Fitting a nanobody to ribosomal protein bS6

How can a binder cover a surface where oily side chains lie among charged ones? Burying hydrocarbon is generally favourable, whereas stripping water from a charge is costly unless a partner replaces it. The strands and helices of small ribosomal subunit protein bS6, from Bacteroidota, pose this problem to a nanobody. All structures, and the effects of each sequence change, are inferred by computation rather than measured.

Target sequence: MLNNYETVIIFSPLLSEEDIKKGIAKYTKLVADSGAVIVEERTWGLRQMSYSIKGKSNGIYYILEYAATAPLVQKIEIEYKRDENILRFLTVKLDKFGIDYNDRRRRGLVGKDKKKEVKQEDSLIPAAGEKVA

Starting nanobody: EVQLVESGGGVVQPGGSLRLSCAASGFTFAKNYMYWYRQAAGIERELIARIDIFGEAYYVDSVKGRFTISRDNSENTMYLQMNSLRAEDTGLYYCAKNREYSFSDDPPKIWGQGTLVTVSS

Modelled complex:
Amino acid sequence: MLNNYETVIIFSPLLSEEDIKKGIAKYTKLVADSGAVIVEERTWGLRQMSYSIKGKSNGIYYILEYAATAPLVQKIEIEYKRDENILRFLTVKLDKFGIDYNDRRRRGLVGKDKKKEVKQEDSLIPAAGEKVA
Amino acid sequence: EVQLVESGGGVVQPGGSLRLSCAASGFTFAKNYMYWYRQAAGIERELIARIDIFGEAYYVDSVKGRFTISRDNSENTMYLQMNSLRAEDTGLYYCAKNREYSFSDDPPKIWGQGTLVTVSS
Repeated sequence: MLNNYETVIIFSPLLSEEDIKKGIAKYTKLVADSGAVIVEERTWGLRQMSYSIKGKSNGIYYILEYAATAPLVQKIEIEYKRDENILRFLTVKLDKFGIDYNDRRRRGLVGKDKKKEVKQEDSLIPAAGEKVA
Repeated sequence: EVQLVESGGGVVQPGGSLRLSCAASGFTFAKNYMYWYRQAAGIERELIARIDIFGEAYYVDSVKGRFTISRDNSENTMYLQMNSLRAEDTGLYYCAKNREYSFSDDPPKIWGQGTLVTVSS
């Protein structure tokens, strides 16, 4: 049974841009080759973290939304744990609200209500100076 | 609709304990940084604790060691365990959220209605 997931991966800020691209490609290929369906990739780039992880105050954020079986997610997470270039990760199983929110975000509809004027929007990328995680 | 509903407030004697809950709905709770604020009479709301998506907590000095914030992502609920309560802990306690994956020092835009905690001798 396929479920929808979203994984945030925080890479070491010490990686070169080329190494980050290789790391992302490794995992997107692993996910795709394992029979999962990639829905969306988001790269936030280098961000200041709200606390240190493994002696680092910054991290490179990558967010992947995909459909997979639960056993496949478990196998993929083993690979994240073994990777010294990954500071931290979190996988969230998306429910109906999470799937709908992501769809509305991709369409530019987040923070909009047909009955209300649009005043505020959630950014896909946190503002400069905004801490994450 | 996004909703945050606090519960568990009440009247307690100094030195007592209370456990507050914040039930969340209408958004992906697990992706959100969550906050507890409190407001005493005549004072602006003040941050007392926050918890990130990984479960890492921050506390202001006045509650450190006495209060414990936690989250249960499977139940979409955040908790505040308050021990060794003092008269100055009296106030209206709010849960609040920031946007997904992020933290800001500015006050959040989404708030619950609050639950009243009264510490009286």

Numbering runs sequentially along each chain, not by an antibody scheme. Substitutions are always in the binder, whose binding loops are CDR1, CDR2 and CDR3. Each variant is made from, and compared with, the best design so far, called the template.

1. How would E100F/F103L change the binder's engagement with the target? Prediction: it weakens engagement greatly. In CDR3, Glu100 rests against target Tyr101, near the like charge of target Glu6, while Phe103 grazes target Ser50. Removing that repulsion looks attractive, but the variant has no reliable modelled position, so its contacts cannot explain the loss.

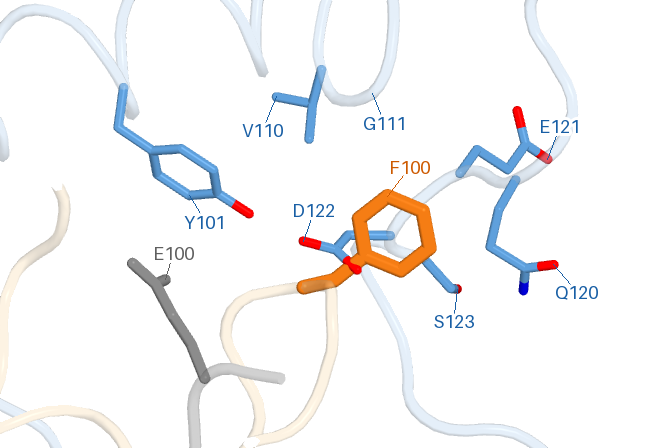
E100F is overlaid on the earlier pose near target Tyr101 and Val110, with the old side chain gray, the new one orange and target residues blue. Only one of the repeated predictions is pictured each time, with dashes for its possible hydrogen bonds; the discussion ignores those that don't recur across predictions.

2. Does K31L/Y101R compromise binding? Prediction: yes, binding is compromised. In CDR1, Leu31 keeps the lysine's packing against target Glu6 and Val92 but loses its salt bridge to Glu6 and hydrogen bond to Asn102. The binder's Arg101, in CDR3, takes over both polar links, yet gives up the tyrosine's contacts with target Val8 and Ile63. That lost nonpolar packing may be the cost.

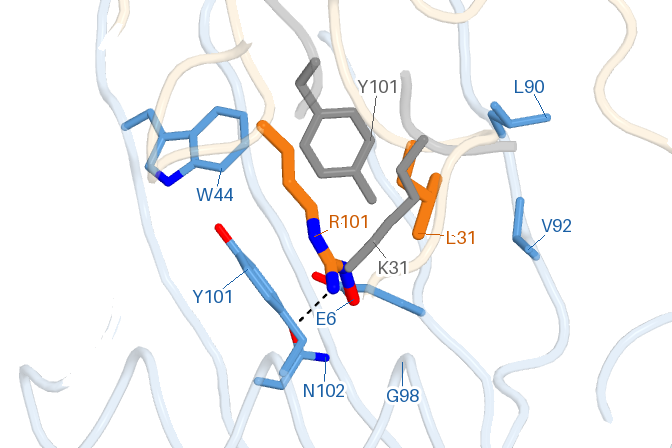
K31L/Y101R is shown with target Glu6, Trp44, Val92 and Asn102.

3. Could you say whether K31L/R99E/E100D is favourable for binding? Prediction: yes, favourable, and this variant becomes the template. Leu31 adds target Leu90 to its neighbours. Unlike the unengaged arginine, Glu99 meets target Val110 and makes a backbone hydrogen bond with target Tyr101. Position 100 trades repulsion from target Glu6 for a salt bridge to target Arg42 and packing against Trp44 and Arg105. Better charge matching plausibly helps, although the pose shifts and no substitution is tested alone.

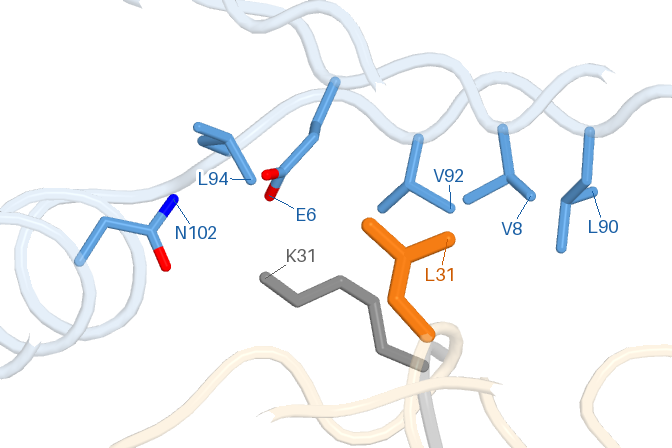
K31L is shown among target Glu6, Val8, Leu90 and Val92.

4. What does R50T/D52E do to the strength of the complex? Prediction: it strengthens it, and both substitutions are carried forward. Neither CDR2 position holds a steady target contact in the template or the variant. The binder shifts, bringing its Tyr58 against target Lys54 while losing the contact of its Ala30 with target Val92 and the salt bridge from its Glu56 to target Arg88. These contacts do not readily explain the gain.

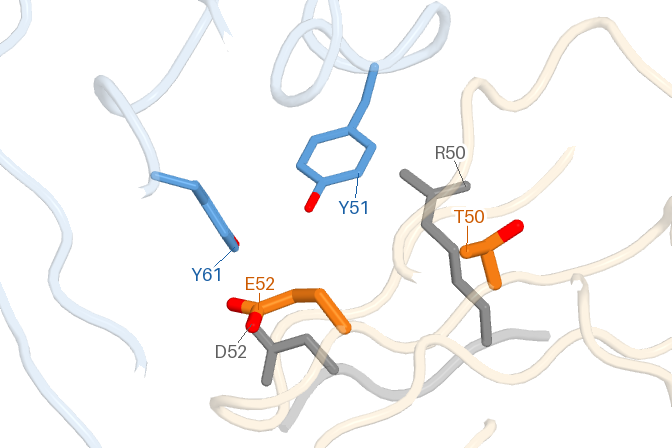
R50T/D52E is shown with target Tyr51 and Tyr61.

5. Before T28S/Y59L/E99V goes on the order sheet, does it hurt binding? Prediction: no, it is essentially neutral, and the template stays. In CDR1, Ser28 only brushes target Val92 and Leu94, where threonine packs, and Leu59 in CDR2 loses a marginal contact. Val99 preserves the backbone hydrogen bond with target Tyr101 and the contact with Val110, suggesting that position 99 does not need a negative charge.

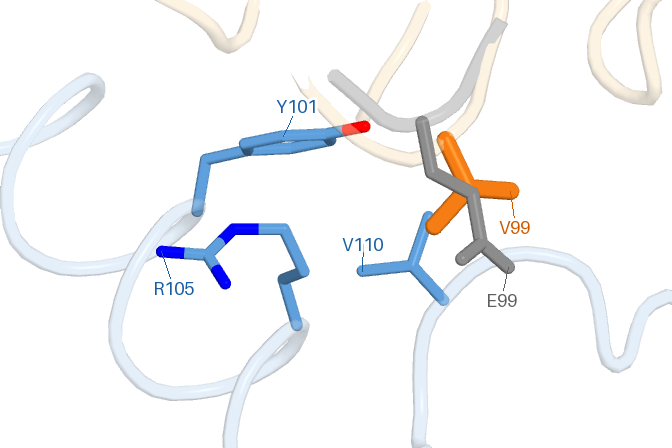
E99V is shown near target Tyr101, Arg105 and Val110, with the old binder overlaid on the new pose.

6. How would L31K/E99R change engagement? Prediction: it weakens engagement greatly. Both starting residues return, and no dependable pose emerges. The template's Leu31 lies against target Leu90 and Val92, and its Glu99 against target Val110. Positive charges may suit these nonpolar neighbours poorly, though the two effects cannot be separated.

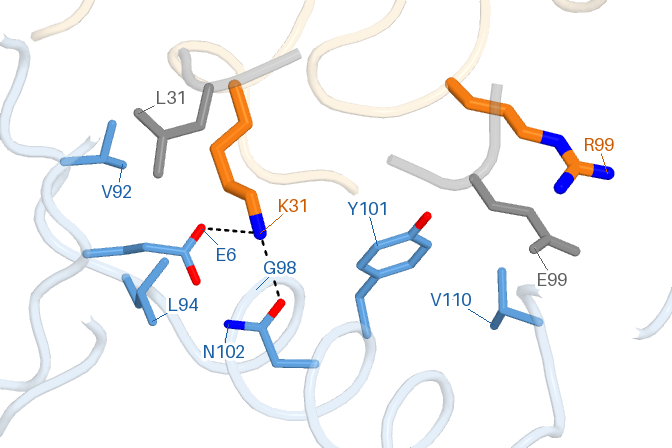
L31K/E99R is shown with target Glu6, Val92, Tyr101 and Val110.

7. Does T28Y/E56Y/D100F compromise binding? Prediction: yes, severely. In the template, Thr28 fits against target Val92 and Leu94, Glu56 in CDR2 has no steady partner, and Asp100 pairs with target Arg42 and Arg105. Phenylalanine cannot form those salt bridges, and tyrosine may crowd position 28. Both are inferences, since the variant cannot be placed with confidence.

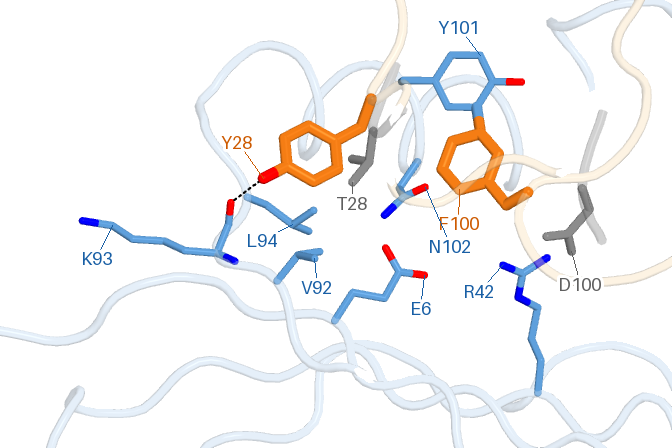
T28Y and D100F are shown with target Arg42, Val92, Leu94 and Tyr101.

8. Is Y33F/T50R/E52L a favourable change for binding? Prediction: yes, favourable, and it gives the new template. In CDR1, Phe33 packs against target Tyr61, to which the tyrosine hydrogen bonds. Leu52 newly grazes the same ring, while the restored Arg50 has no steady contact. As the pose shifts, binder Tyr101 also reaches Tyr61, and binder Phe103 meets target Trp44 and Gly45. Together, the substitutions seem to consolidate an aromatic cluster.

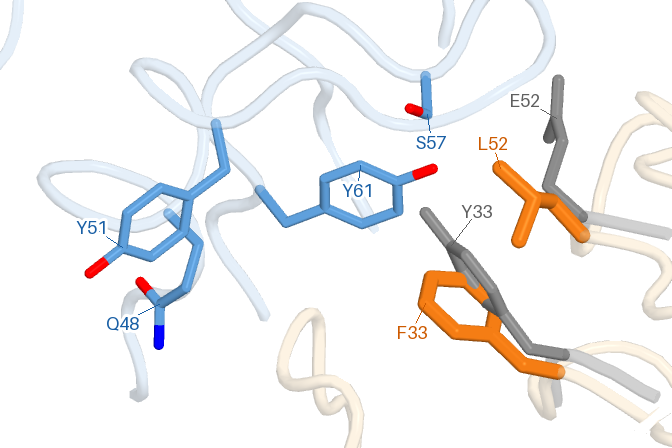
Y33F and E52L are shown with target Gln48, Tyr51, Ser57 and Tyr61.

9. What does A57T/Y58W/K97S do to the strength of the complex? Prediction: it weakens it greatly. CDR2 positions 57 and 58 lack steady contacts before and after. In CDR3, Ser97 loses the lysine's hydrogen bond to target Tyr101, and in the shifted pose binder Asp100 loses its salt bridge to target Arg105. Serine may be too short, although the other substitutions could contribute indirectly.

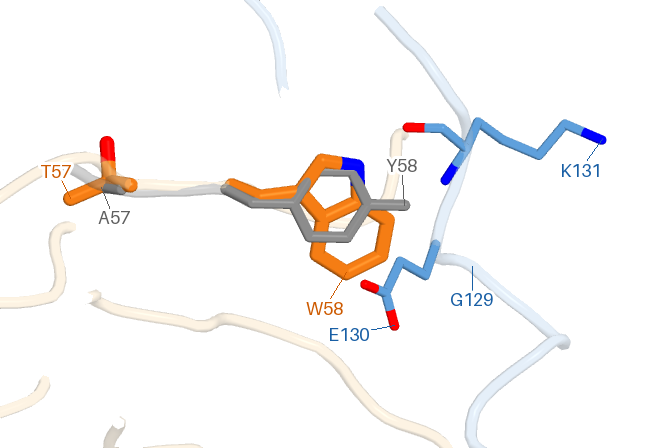
A57T and Y58W are shown with target Gly129, Glu130 and Lys131, with the old binder overlaid on the new pose.

10. Before F33Y/E99R/P107D is ordered, does it hurt binding? Prediction: yes, binding suffers. Tyr33 returns to hydrogen bonding with target Tyr61, Arg99 keeps the backbone bond with target Tyr101, and CDR3 position 107 remains unengaged. However, binder Asp100 loses its salt bridge to target Arg42 and its packing against Trp44 and Arg105. The cost may lie in this rearrangement.

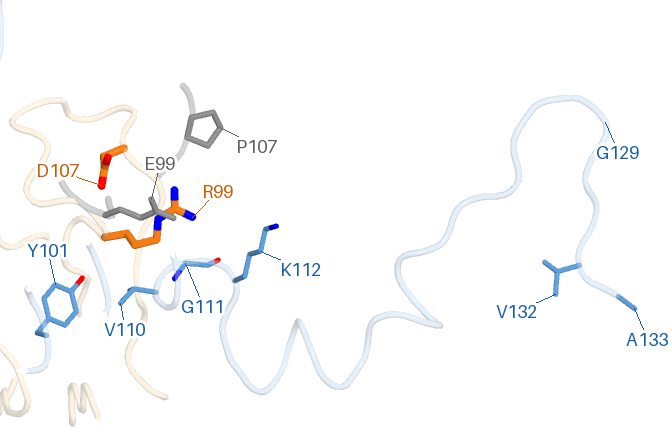
E99R and P107D are shown with target Tyr101, Val110 and Gly111.

11. How would L31H/K109H change engagement? Prediction: it weakens engagement sharply. His31 retains the leucine's neighbours, adds target Thr7 and Val8, and hydrogen bonds to target Glu6 and the Leu90 backbone. His109 in CDR3 merely skims target Lys114. The added contacts do not explain the decline; perhaps burying a polar ring costs more than its hydrogen bonds repay.

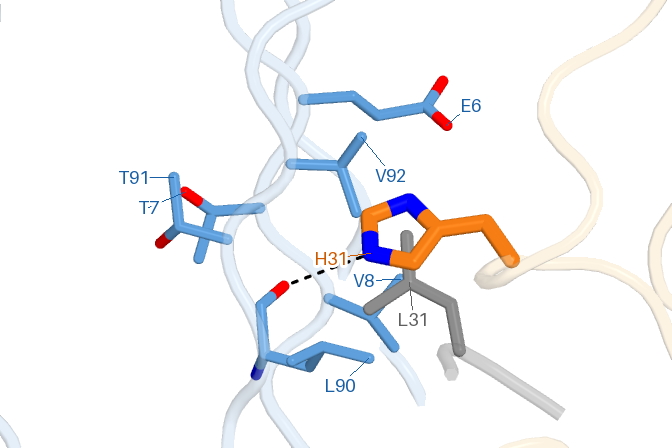
L31H is shown among target Glu6, Thr7, Val8, Leu90 and Val92.

12. Does K97L/I110N compromise binding? Prediction: yes, badly. Leu97 touches target Tyr101 but cannot replace the lysine's hydrogen bond, and Asn110 loses the isoleucine's contact with target Val110. Binder Glu99 also lets go of both target residues, and binder Asp100 loses its salt bridge to target Arg42. The two ends of CDR3 may brace the loop between them.

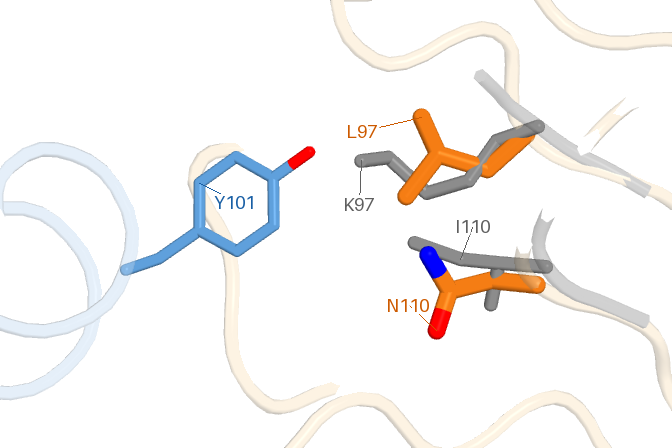
K97L/I110N is shown beside target Tyr101, with the old binder overlaid on the new pose.

13. Could you say whether F27N/I53L favours binding? Prediction: no, it is strongly unfavourable. The template sets Phe27 of CDR1 against target Tyr101, and Ile53 of CDR2 against target Val8. Asparagine removes a broad nonpolar face and leucine changes the branching. Either could spoil the fit, but there is no trustworthy pose to check.

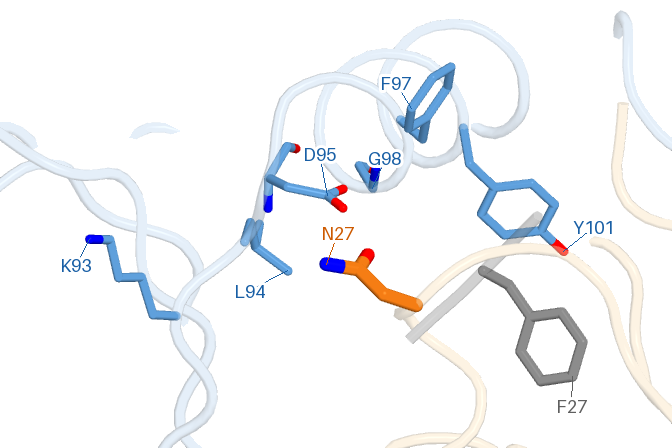
F27N is shown with target Leu94, Phe97, Gly98 and Tyr101.

14. What does G26V/D100Y/P107M do to the strength of the complex? Prediction: it weakens it greatly, leaving the binder's placement uncertain. In the template, Gly26 of CDR1 lightly touches target Phe97 and Tyr101, and Pro107 has no steady contact. As in variant 7, an aromatic ring replaces the Asp100 charge that pairs with target Arg42 and Arg105, a plausible shared cause.

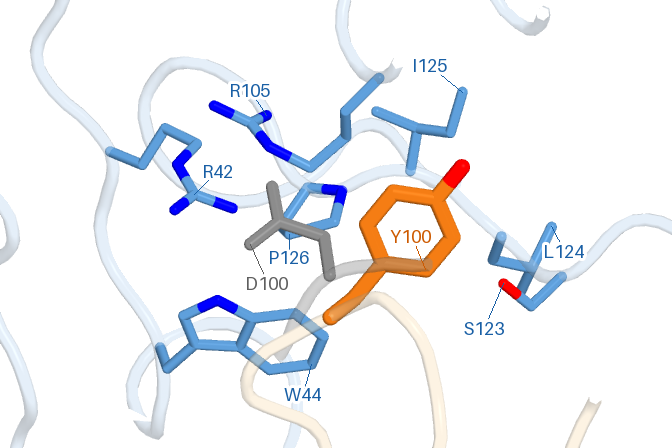
D100Y is shown with target Arg42, Trp44 and Arg105.

15. Before G26I/T28M goes on the order sheet, does it hurt binding? Prediction: yes, binding suffers greatly, and no convincing pose is found. Both substitutions enlarge small residues, Gly26 beside target Phe97 and Thr28 against target Val92 and Leu94. There may be too little room, or CDR1 may need glycine's backbone flexibility.

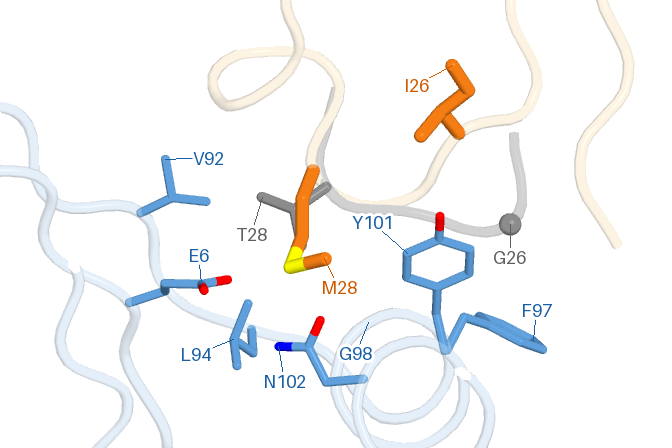
G26I/T28M is shown with target Val92, Leu94, Phe97 and Tyr101.

16. How would P107Y/P108Y change engagement? Prediction: it weakens engagement greatly. Neither CDR3 proline steadily touches the target, whereas both tyrosines reach target Lys119, and Tyr108 also meets Glu117. Meanwhile, binder Asp100 and Tyr101 both leave target Trp44, and the latter also leaves Val8. Proline restricts the backbone, so this pair may hold the loop in a useful shape.

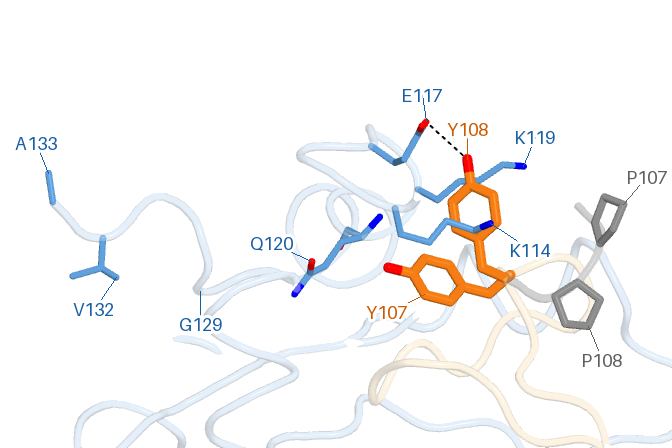
P107Y/P108Y is shown with target Lys114, Glu117 and Lys119.

17. Does F33V/L52E compromise binding? Prediction: yes, binding is compromised. Val33 loses the phenylalanine's contact with target Tyr61, while Glu52 forms hydrogen bonds with target Ser50. The binder shifts, breaking the backbone bond from its Glu99 to target Tyr101 and the salt bridge from its Asp100 to target Arg42. Since Glu52 accompanies a gain in variant 4, the missing ring is the likelier cause.

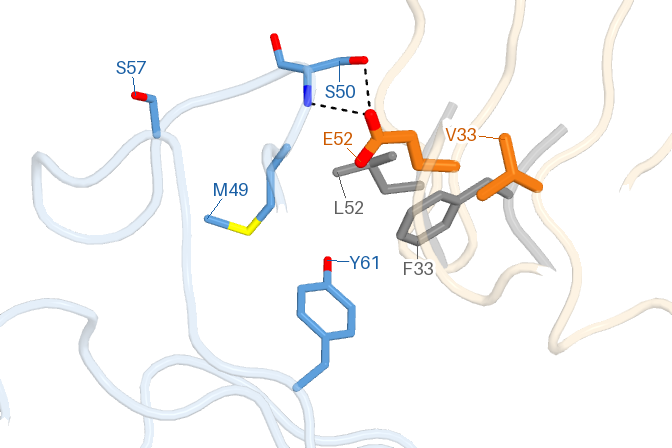
F33V/L52E is shown with target Met49, Ser50, Ser57 and Tyr61.

The best design overall is variant 8, which differs from the start by K31L/Y33F/D52L/R99E/E100D. It is predicted to be far better than the starting nanobody, and its interface is modelled with confidence.

Final sequence: EVQLVESGGGVVQPGGSLRLSCAASGFTFALNFMYWYRQAAGIERELIARILIFGEAYYVDSVKGRFTISRDNSENTMYLQMNSLRAEDTGLYYCAKNEDYSFSDDPPKIWGQGTLVTVSS

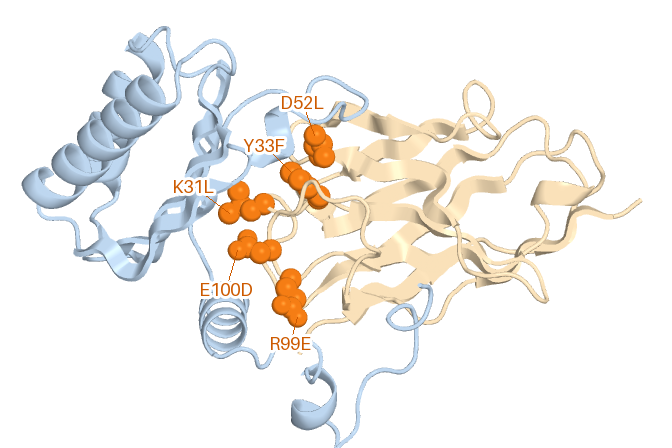
The whole final complex is shown with the target pale blue, the binder pale orange and the side chains that differ from the start as orange spheres.

What does this target want? The predictions favour nonpolar side chains over its strands: binder Leu31 against target Leu90 and Val92, Ile53 against Val8, and Phe54 against Ile10 and Leu90. They also favour aromatic rings at binder positions 33, 101 and 103, gathered around target Trp44 and Tyr61. Beside that cluster, a short acidic residue, binder Asp100, pairs with target Arg42 and Arg105. Target Tyr101 is held by the binder's Phe27 ring and hydrogen bonds involving Lys97 and position 99, while binder Ile110 covers target Val110.

The predictions disfavour lysine or histidine at binder position 31, aromatic rings at 100, added bulk at 26 and 28, loss of Lys97, and replacement of Pro107 and Pro108. Because every variant combines substitutions, these preferences remain inferences. Overall, they favour preserving the central packing and salt bridges over adding contacts at the edge.